# Minibinder design review: a PadR family regulator

The target is a PadR family transcriptional regulator from Bacillota.

Target sequence: MHKDGRHKDHYGWHRHGHAENVVRPERFMEPCLLLLLTENVTYGYDLISRLKEFGFGDNQDPGMVYRYLRRLEKRGMIESKWDTTGTGPARRMYKVTADGNELLSVWTETIRLNIQVLQQFLDRYEKAIQAKRSEEGIGDSDENCGDDDNSRR

Starting binder: DSEIERLLDEFAEAYRRRASDRELIRLFRRIVSAAKRSPNHPEVATAAAQVFDYLFEVFGGDDDDDDDQ

In silico complex, binder last:
């Protein structure tokens, strides 16, 4: 009953909301599904196949994809209907709603914000490396013998 | 204390009381917009990570509710 503190840290907001979520493909499936549906009205099996375009592996569980679709539909982000106009078995077609388009837009802006944060890190690294090269350039790229002897630079 | 921090707190409260998805999405929009207005502010990195995680928790999480059962 005690010692749950270390596992509570595992559920803490700051641990849960960090970069791990950005780089894990499974956590990216919802925005990918919304984007694919925005490009076309699609059937569930087409969505599973096209998710490979975003790097989801061959072992992607079809049941997980249908769970995401059902959740999105229950929340009003997508809607579906049976397509019975053909002569074959009815097929479920999915379509993004206005609320779903808003959700996709928020996802897109959130992704953009995360890219900007990462870009700021890279920019700071570049400045640090450039400053270090300026110091080494005064010693002339280390090939200046380090400690003596270099007459001309 | 910042607008970003207050909006994150407002979202956490709304999520706890099970506010509508539309309200949560609107709050996400406000947080992202505030972060875009102050892109170099230290809280932007926190907002970027937390909004991403909140979006996953609310809409993309694996915690299916009991409605299907």
């Amino acid at each position: 009953m005690h010692k749950d503190g270390r596992h509570k840290d595992h559920y803490g907001w700051h641990r849960h909301g960090h970069a791990e979520n950005v780089v894990r493909p499974e956590r990216f499936m919802e925005p990918c599904l919304l984007l694919l549906l925005t490009e076309n009205v699609t059937y569930g099996y087409d969505l599973i196949s096209r998710l490979k375009e975003f790097g989801f592996g061959d072992n992607q569980d079809p049941g997980m994809v249908y769970r995401y679709l059902r959740r999105l539909e229950k929340r009003g982000m997508i809607e579906s209907k049976w397509d019975t106009t053909g002569t074959g078995p009815a097929r479920r077609m999915y379509k993004v709603t206005a609320d779903g388009n808003e959700l996709l837009s928020v996802w897109t802006e959130t992704i953009r914000l995360n890219i900007q944060v990462l870009q700021q890190f890279l920019d700071r690294y570049e400045k640090a490396i450039q400053a270090k090269r300026s110091e080494e350039g005064i010693g002339d790229s280390d090939e200046n013998c380090g400690d003596d002897d270099n007459s001309r630079r | 204390d910042s607008e970003i921090e207050r909006l994150l707190d407002e979202f956490a409260e709304a999520y706890r009381r099970r506010a509508s998805d539309r309200e949560l999405i609107r709050l996400f929009r406000r947080i992202v917009s505030a972060a875009k207005r102050s892109p170099n502010h230290p809280e932007v990195a926190t907002a970027a990570a937390q909004v991403f995680d909140y979006l996953f928790e609310v809409f993309g999480g694996d915690d299916d509710d009991d409605d299907d059962q």

All structures and binding effects described here are computed predictions, and none has been measured.

## The acidic tail and helices 2 and 3

The first candidate, Asp67→Glu in the binder's acidic tail, comes out level with the starting design in the prediction. Aspartate only grazes target Lys74, and the longer glutamate grazes both Lys74 and Arg75. Keeping the same charge at such a loose contact probably changes little. The starting design remains the parent, the design on which new mutations are made.

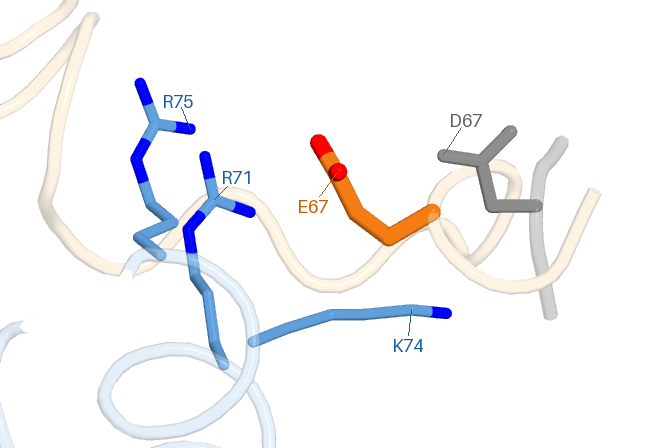
Asp67→Glu near target Arg71, Lys74 and Arg75, with the old side chain gray, the new one orange and target residues blue. Dashes in these pictures mark polar contacts in a single prediction; a bond that most other predictions lack is treated as absent in the text.

Ile25→Thr/Pro39→Leu/Gly60→Tyr is expected to hurt. In the parent, Ile25 on helix 2 rests against target Met77, Glu102 and Leu103, while the backbones of loop residues Pro39 and Gly60 hydrogen-bond to target Gln120 and Tyr68, respectively. The candidate cannot be placed reliably, so its contacts are unknown. A smaller, polar threonine may suit that largely greasy patch poorly, but either loop mutation could also be responsible.

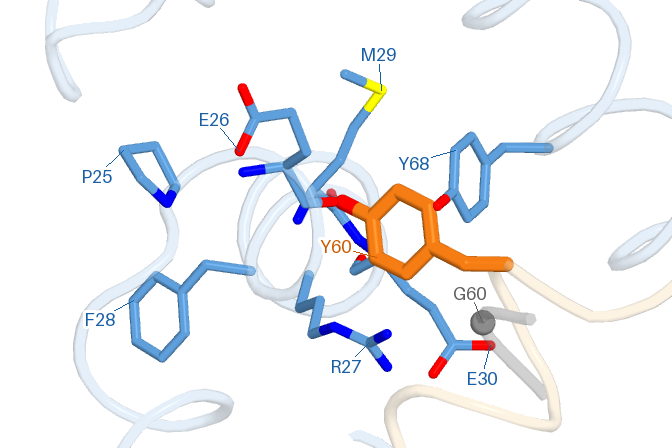
Gly60→Tyr, laid onto the parent's pose near target Arg27, Glu30 and Tyr68.

Leu55→Lys, on helix 3, also comes out behind in the prediction. The leucine lies against target Val106, Trp107 and Thr110, and no dependable complex emerges with lysine. The likely cost is burying a charge on a mostly nonpolar surface.

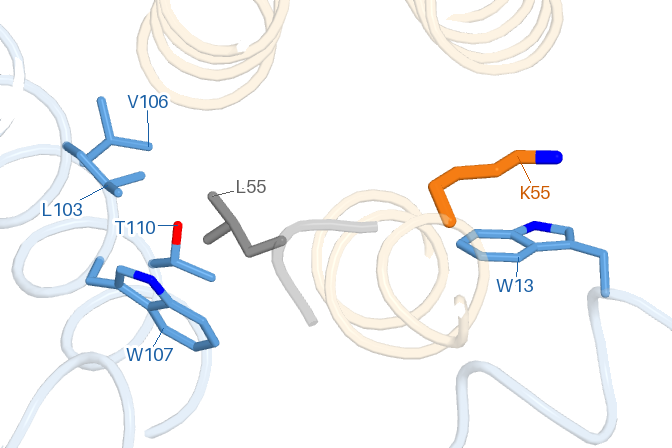
Leu55→Lys, laid onto the parent's pose beside target Val106, Trp107 and Thr110.

The prediction puts Val32→Ile/Tyr54→Phe/Phe59→Leu/Gly61→Tyr behind the parent. Beforehand, binder Val32 meets target Glu109, and binder Phe59 sits among target Glu30, Arg75 and Leu103. The binder's Tyr54 has no stable partner, and its Gly61 only brushes target Arg71. The new binding mode is uncertain. Losing the ring at position 59 is a plausible cause, though it cannot be separated from the other mutations.

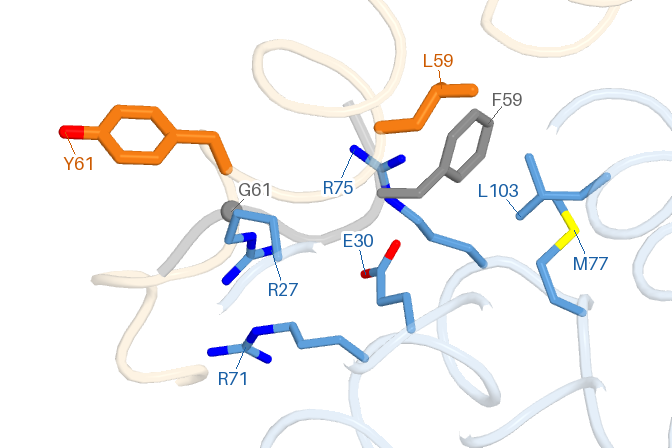
Phe59→Leu/Gly61→Tyr with target Glu30, Arg71, Arg75 and Leu103.

Ala48→His/Phe52→Asp/Gly61→Asn is expected to hurt binding. On the parent's helix 3, Ala48 fits against target Leu113 and Asn114, with a backbone hydrogen bond to the latter, and Phe52 covers target Trp107 and Thr110. The candidate has no trustworthy pose. Histidine may crowd the alanine's site, and aspartate would put a charge in place of aromatic packing. The share of the loop mutation at 61 is unknown.

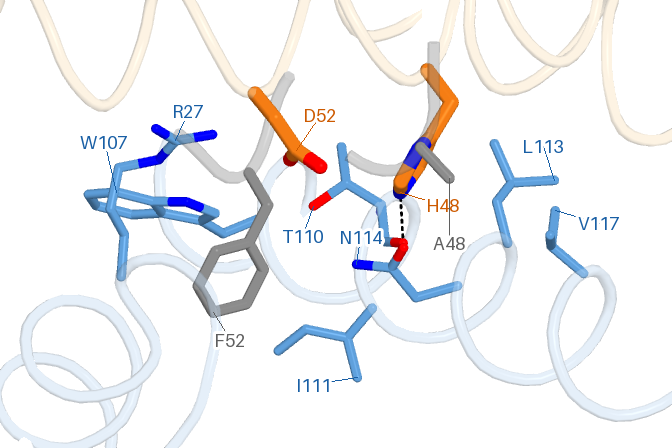
Ala48→His/Phe52→Asp with target Trp107, Thr110, Leu113 and Asn114.

## The middle of helix 3 and its surroundings

Ala49→Ser/Gln50→Ile leaves predicted binding about where it was. Serine keeps the alanine's glancing contact with target Asn114 and adds another with His14. Ile50, unlike the glutamine, engages target Trp13, as binder Phe11 and Tyr15 now do. Target Trp107 trades binder Phe52 for Phe59, while target Val106 loses binder Phe28 and Leu55. Gains and losses may cancel, and the parent is retained.

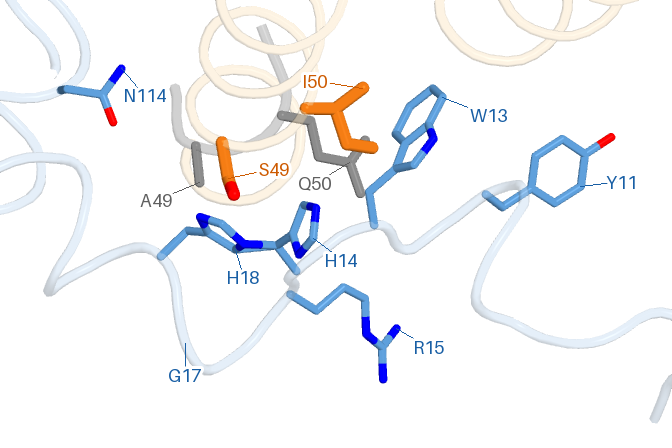
Ala49→Ser/Gln50→Ile with target Trp13, His14 and Asn114.

With Leu55→Pro, the design falls behind in the prediction and has no reliable placement. Proline lacks the backbone NH that a helix needs, and it cannot match leucine's reach toward target Val106, Trp107 and Thr110. Together with the lysine result, this suggests that position 55 needs a nonpolar residue comfortable in a helix.

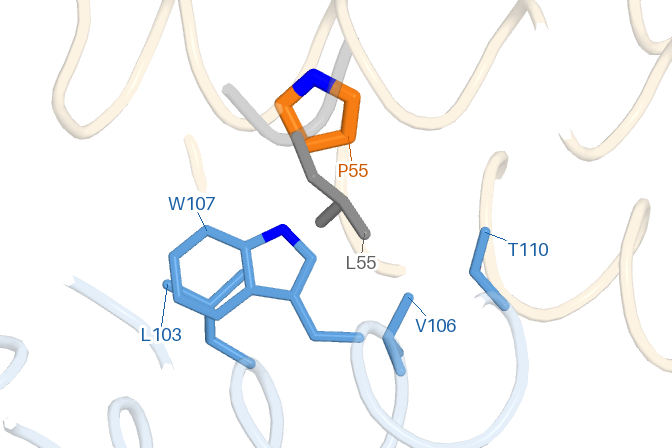
Leu55→Pro with target Leu103, Val106, Trp107 and Thr110.

Ile25→Ala/Gln50→Met/Tyr54→Ile is expected to hurt severely. Of these binder positions, only 25 has steady target contacts in the parent, and alanine would remove most of the side chain facing target Met77, Glu102 and Leu103. That reading agrees with the earlier threonine candidate. However, no clear pose supports it, and the helix 3 mutations could affect the binder's own fold.

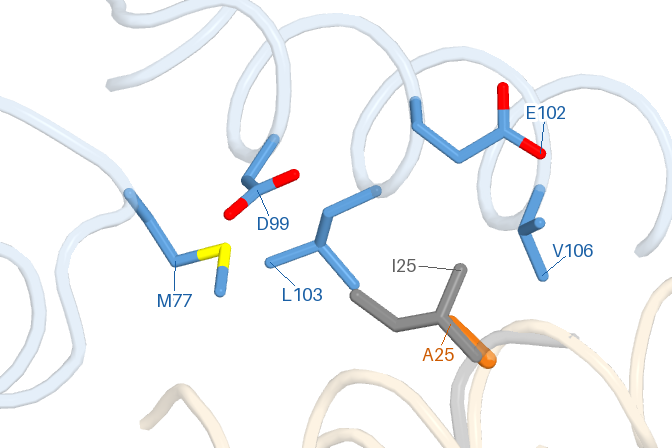
Ile25→Ala, laid onto the parent's pose near target Met77, Glu102 and Leu103.

Phe52→Trp comes out ahead in the prediction. Tryptophan keeps the phenylalanine's contacts with target Trp107 and Thr110 and extends to Val22, Arg27 and Ile111. Nearby, binder Phe59 gains target Trp107, while binder Leu55 loses target Val106. The larger ring appears to fill space that phenylalanine leaves open. This candidate becomes the parent.

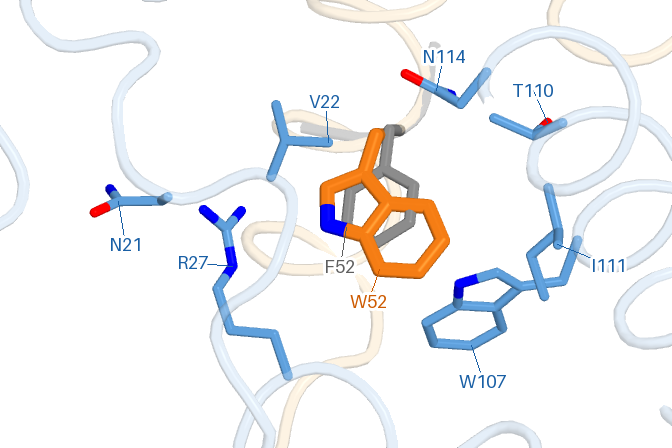
Phe52→Trp among target Val22, Arg27, Trp107, Thr110 and Ile111.

## The paired helices along the target helix

Ile25→Leu/Lys36→Gln/Val44→Arg/Asp53→Glu is expected to help. On helix 2, Leu25 preserves packing with target Glu102 and Leu103, and Gln36 replaces a salt bridge to target Glu109 with a hydrogen bond while reaching target Leu113. On helix 3, position 44 moves its faint contact from target Val117 to Gln116. Position 53 leaves target His16 for a salt bridge with Arg27, perhaps thanks to glutamate's extra length. Binder Leu55 also regains target Val106, although binder Pro39 and Asp63 lose polar contacts. No single mutation can take the credit, and all four are carried forward.

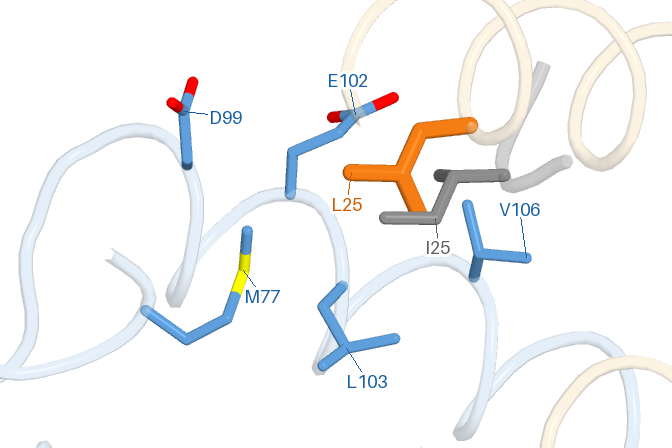
Ile25→Leu with target Met77, Glu102, Leu103 and Val106.

Phe28→Leu/Val51→Ser moves ahead of that parent in the prediction. Both sites loosen their own contacts, 28 with target Val106 and 51 with target Thr110, so those contacts do not explain the gain. Elsewhere, binder Leu25, Val32 and Arg44 pick up target Val106, Thr110 and Leu113, respectively, while some outlying contacts disappear. Smaller side chains may let their neighbors settle closer. Both mutations are kept.

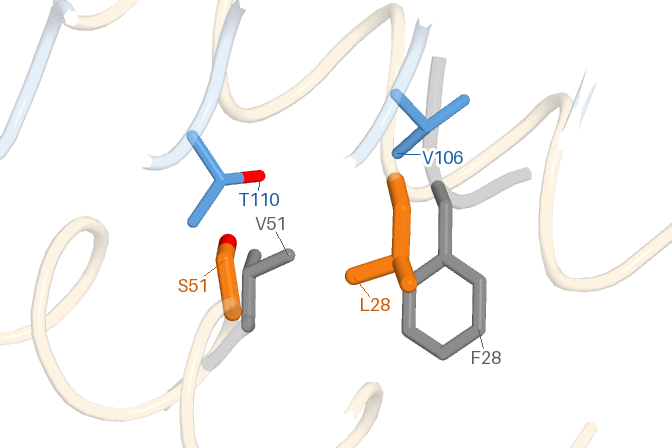
Phe28→Leu/Val51→Ser opposite target Val106 and Thr110.

Ala45→Met/Ala48→Glu/Asp67→Glu comes out behind in the prediction. Met45 meets target Val117 more fully than alanine does. Glu48 still lies against target Leu113 and Asn114, but its side chain takes over the hydrogen bond from the backbone. In the tail, position 67 loses the salt bridge to target Arg67 that it has in this parent. The whole binder shifts, parting its Val32 from target Thr110 and breaking its Arg44 hydrogen bond to target Gln116. Added bulk on helix 3 may be what displaces it.

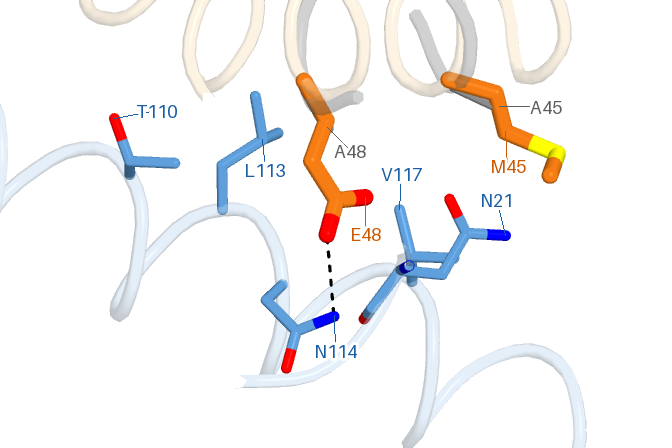
Ala45→Met/Ala48→Glu near target Leu113, Asn114 and Val117, with the parent laid onto the new pose.

Arg29→Lys/Glu43→Asp/Val58→Thr is expected to help, and it becomes the parent. On helix 2, Lys29 keeps the hydrogen bond to target Ser105 and the packing with Val106, but lacks arginine's salt bridge to Glu102. Loop position 43 has no stable target contact in either form. On helix 3, position 58 gives up a backbone hydrogen bond to target Arg75. Binder Ser51 settles against target Thr110, while binder Arg44 leaves target Val117. These changes offer no clear explanation for the improvement.

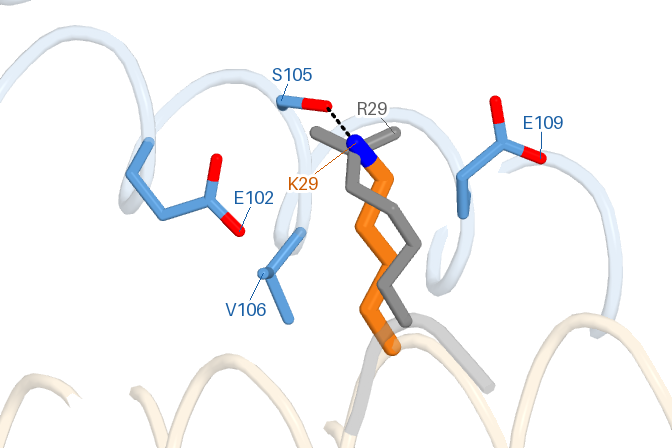
Arg29→Lys with target Glu102, Ser105 and Val106.

## The polar rim and neighboring packing sites

Asp21→Asn/Val32→Leu/Glu53→Arg lands far behind in the prediction. Binder Asp21 and Glu53 form salt bridges with target Arg75 and Arg27, respectively, and neither replacement finds a lasting partner. Leu32 touches the same target residues as valine (Glu109, Thr110 and Leu113), although its neighbors Lys29 and Gln36 lose contacts. Removing two acids that face arginines, and making one site positive, seems the likeliest cause.

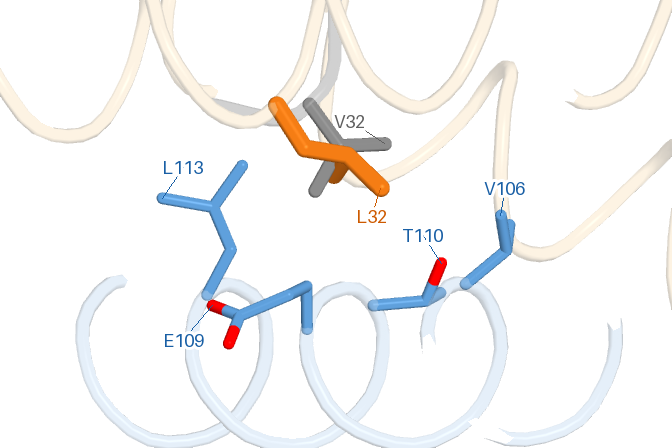
Val32→Leu with target Glu109, Thr110 and Leu113.

Gln36→Lys/Trp52→Phe/Phe56→Asp is expected to hurt greatly. Lys36 restores the salt bridge to target Glu109, but it loses packing with Leu113 and Gln116 and brings its charge near the target's positive Arg112. Phe52 keeps much of the aromatic packing, yet gives up target Ile111, Asn114 and the hydrogen bond to the Arg27 backbone. Asp56 trades packing against target Glu26 and Arg27 for a salt bridge to Arg27. The new charge pairs apparently fail to repay the lost fit, consistent with the earlier preference for tryptophan at 52.

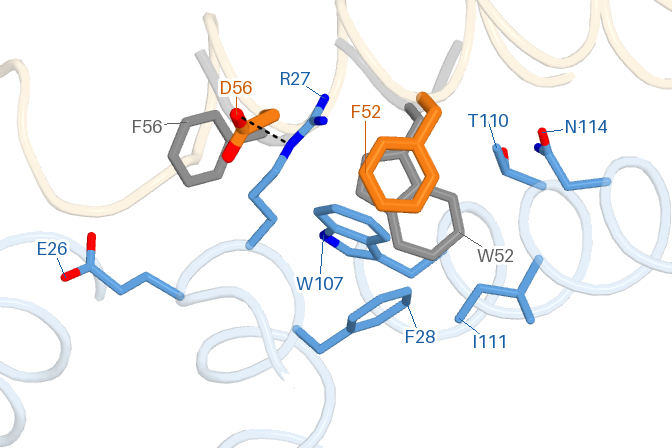
Trp52→Phe/Phe56→Asp with target Glu26, Arg27, Trp107 and Ile111.

The prediction places Asp21→Gln/Pro39→Met/Ala48→Ser/Asp64→Gln far behind the parent. There, binder Asp21 pairs with target Arg75, the Pro39 backbone bonds to target Gln120, Ala48 nestles against target Leu113 and Asn114, and Asp64 skims target Lys8. The candidate's pose is too uncertain to show what survives. Positions 21, 39 and 48 all feature in earlier unfavorable combinations, so any of them could contribute.

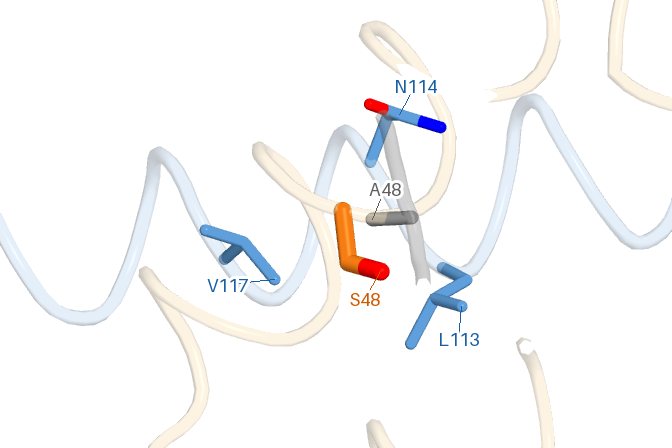
Ala48→Ser, laid onto the parent's pose beside target Leu113, Asn114 and Val117.

Ala49→Leu/Asp62→Gly is expected to hurt. On helix 3, leucine makes the same marginal contact with target Asn114 as alanine, and in the tail glycine loses a light touch with target Arg71. Farther away, binder Lys29 and Gln36 lose hydrogen bonds to target Ser105 and Glu109, while the binder's Thr58 backbone gains one to target Arg75. The mutated sites alone do not explain the result, and the parent stands.

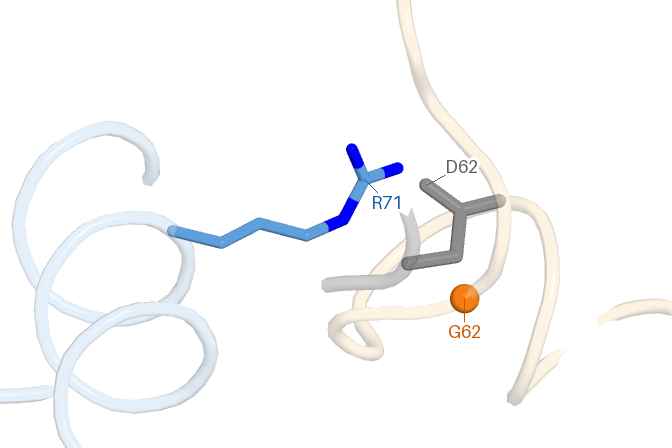
Asp62→Gly near target Arg71.

## The whole interface

The best design is the parent established by Arg29→Lys/Glu43→Asp/Val58→Thr. It also carries Phe52→Trp, Ile25→Leu/Lys36→Gln/Val44→Arg/Asp53→Glu and Phe28→Leu/Val51→Ser. It comes out far ahead of the starting design in the prediction, with a confidently modelled interface.

Final binder: DSEIERLLDEFAEAYRRRASDRELLRLLKRIVSAAQRSPNHPDRATAAAQSWEYLFETFGGDDDDDDDQ

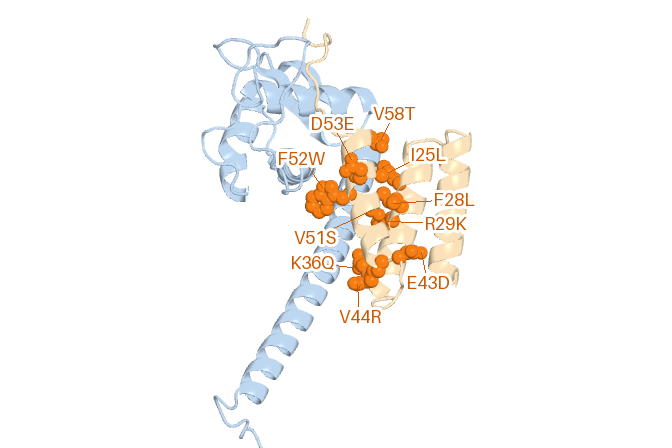
The final complex, with the target pale blue, the binder pale orange and side chains that differ from the start as orange spheres.

The predictions favor a nonpolar binder face along the target helix that bears Leu103, Val106, Trp107, Thr110 and Leu113. Single mutations give the firmest evidence: tryptophan is preferred to phenylalanine at binder position 52, and leucine to lysine or proline at 55. Combined mutations suggest, less certainly, leucine or isoleucine at 25, valine at 32, a small alanine at 48, and aromatic rings at 56 and 59. More bulk is not always favored, since the smaller Leu28 and Ser51 come out ahead as a pair.

Around that face, the predictions favor acids at binder positions 21 and 53, opposite target Arg75 and Arg27. They also lean toward a neutral glutamine at 36, near target Glu109 and Arg112, and toward keeping the loop's Pro39 beside target Gln120. They argue against shrinking position 25, enlarging 48, putting lysine or proline at 55, removing the paired acids, or trading broad packing for an extra salt bridge.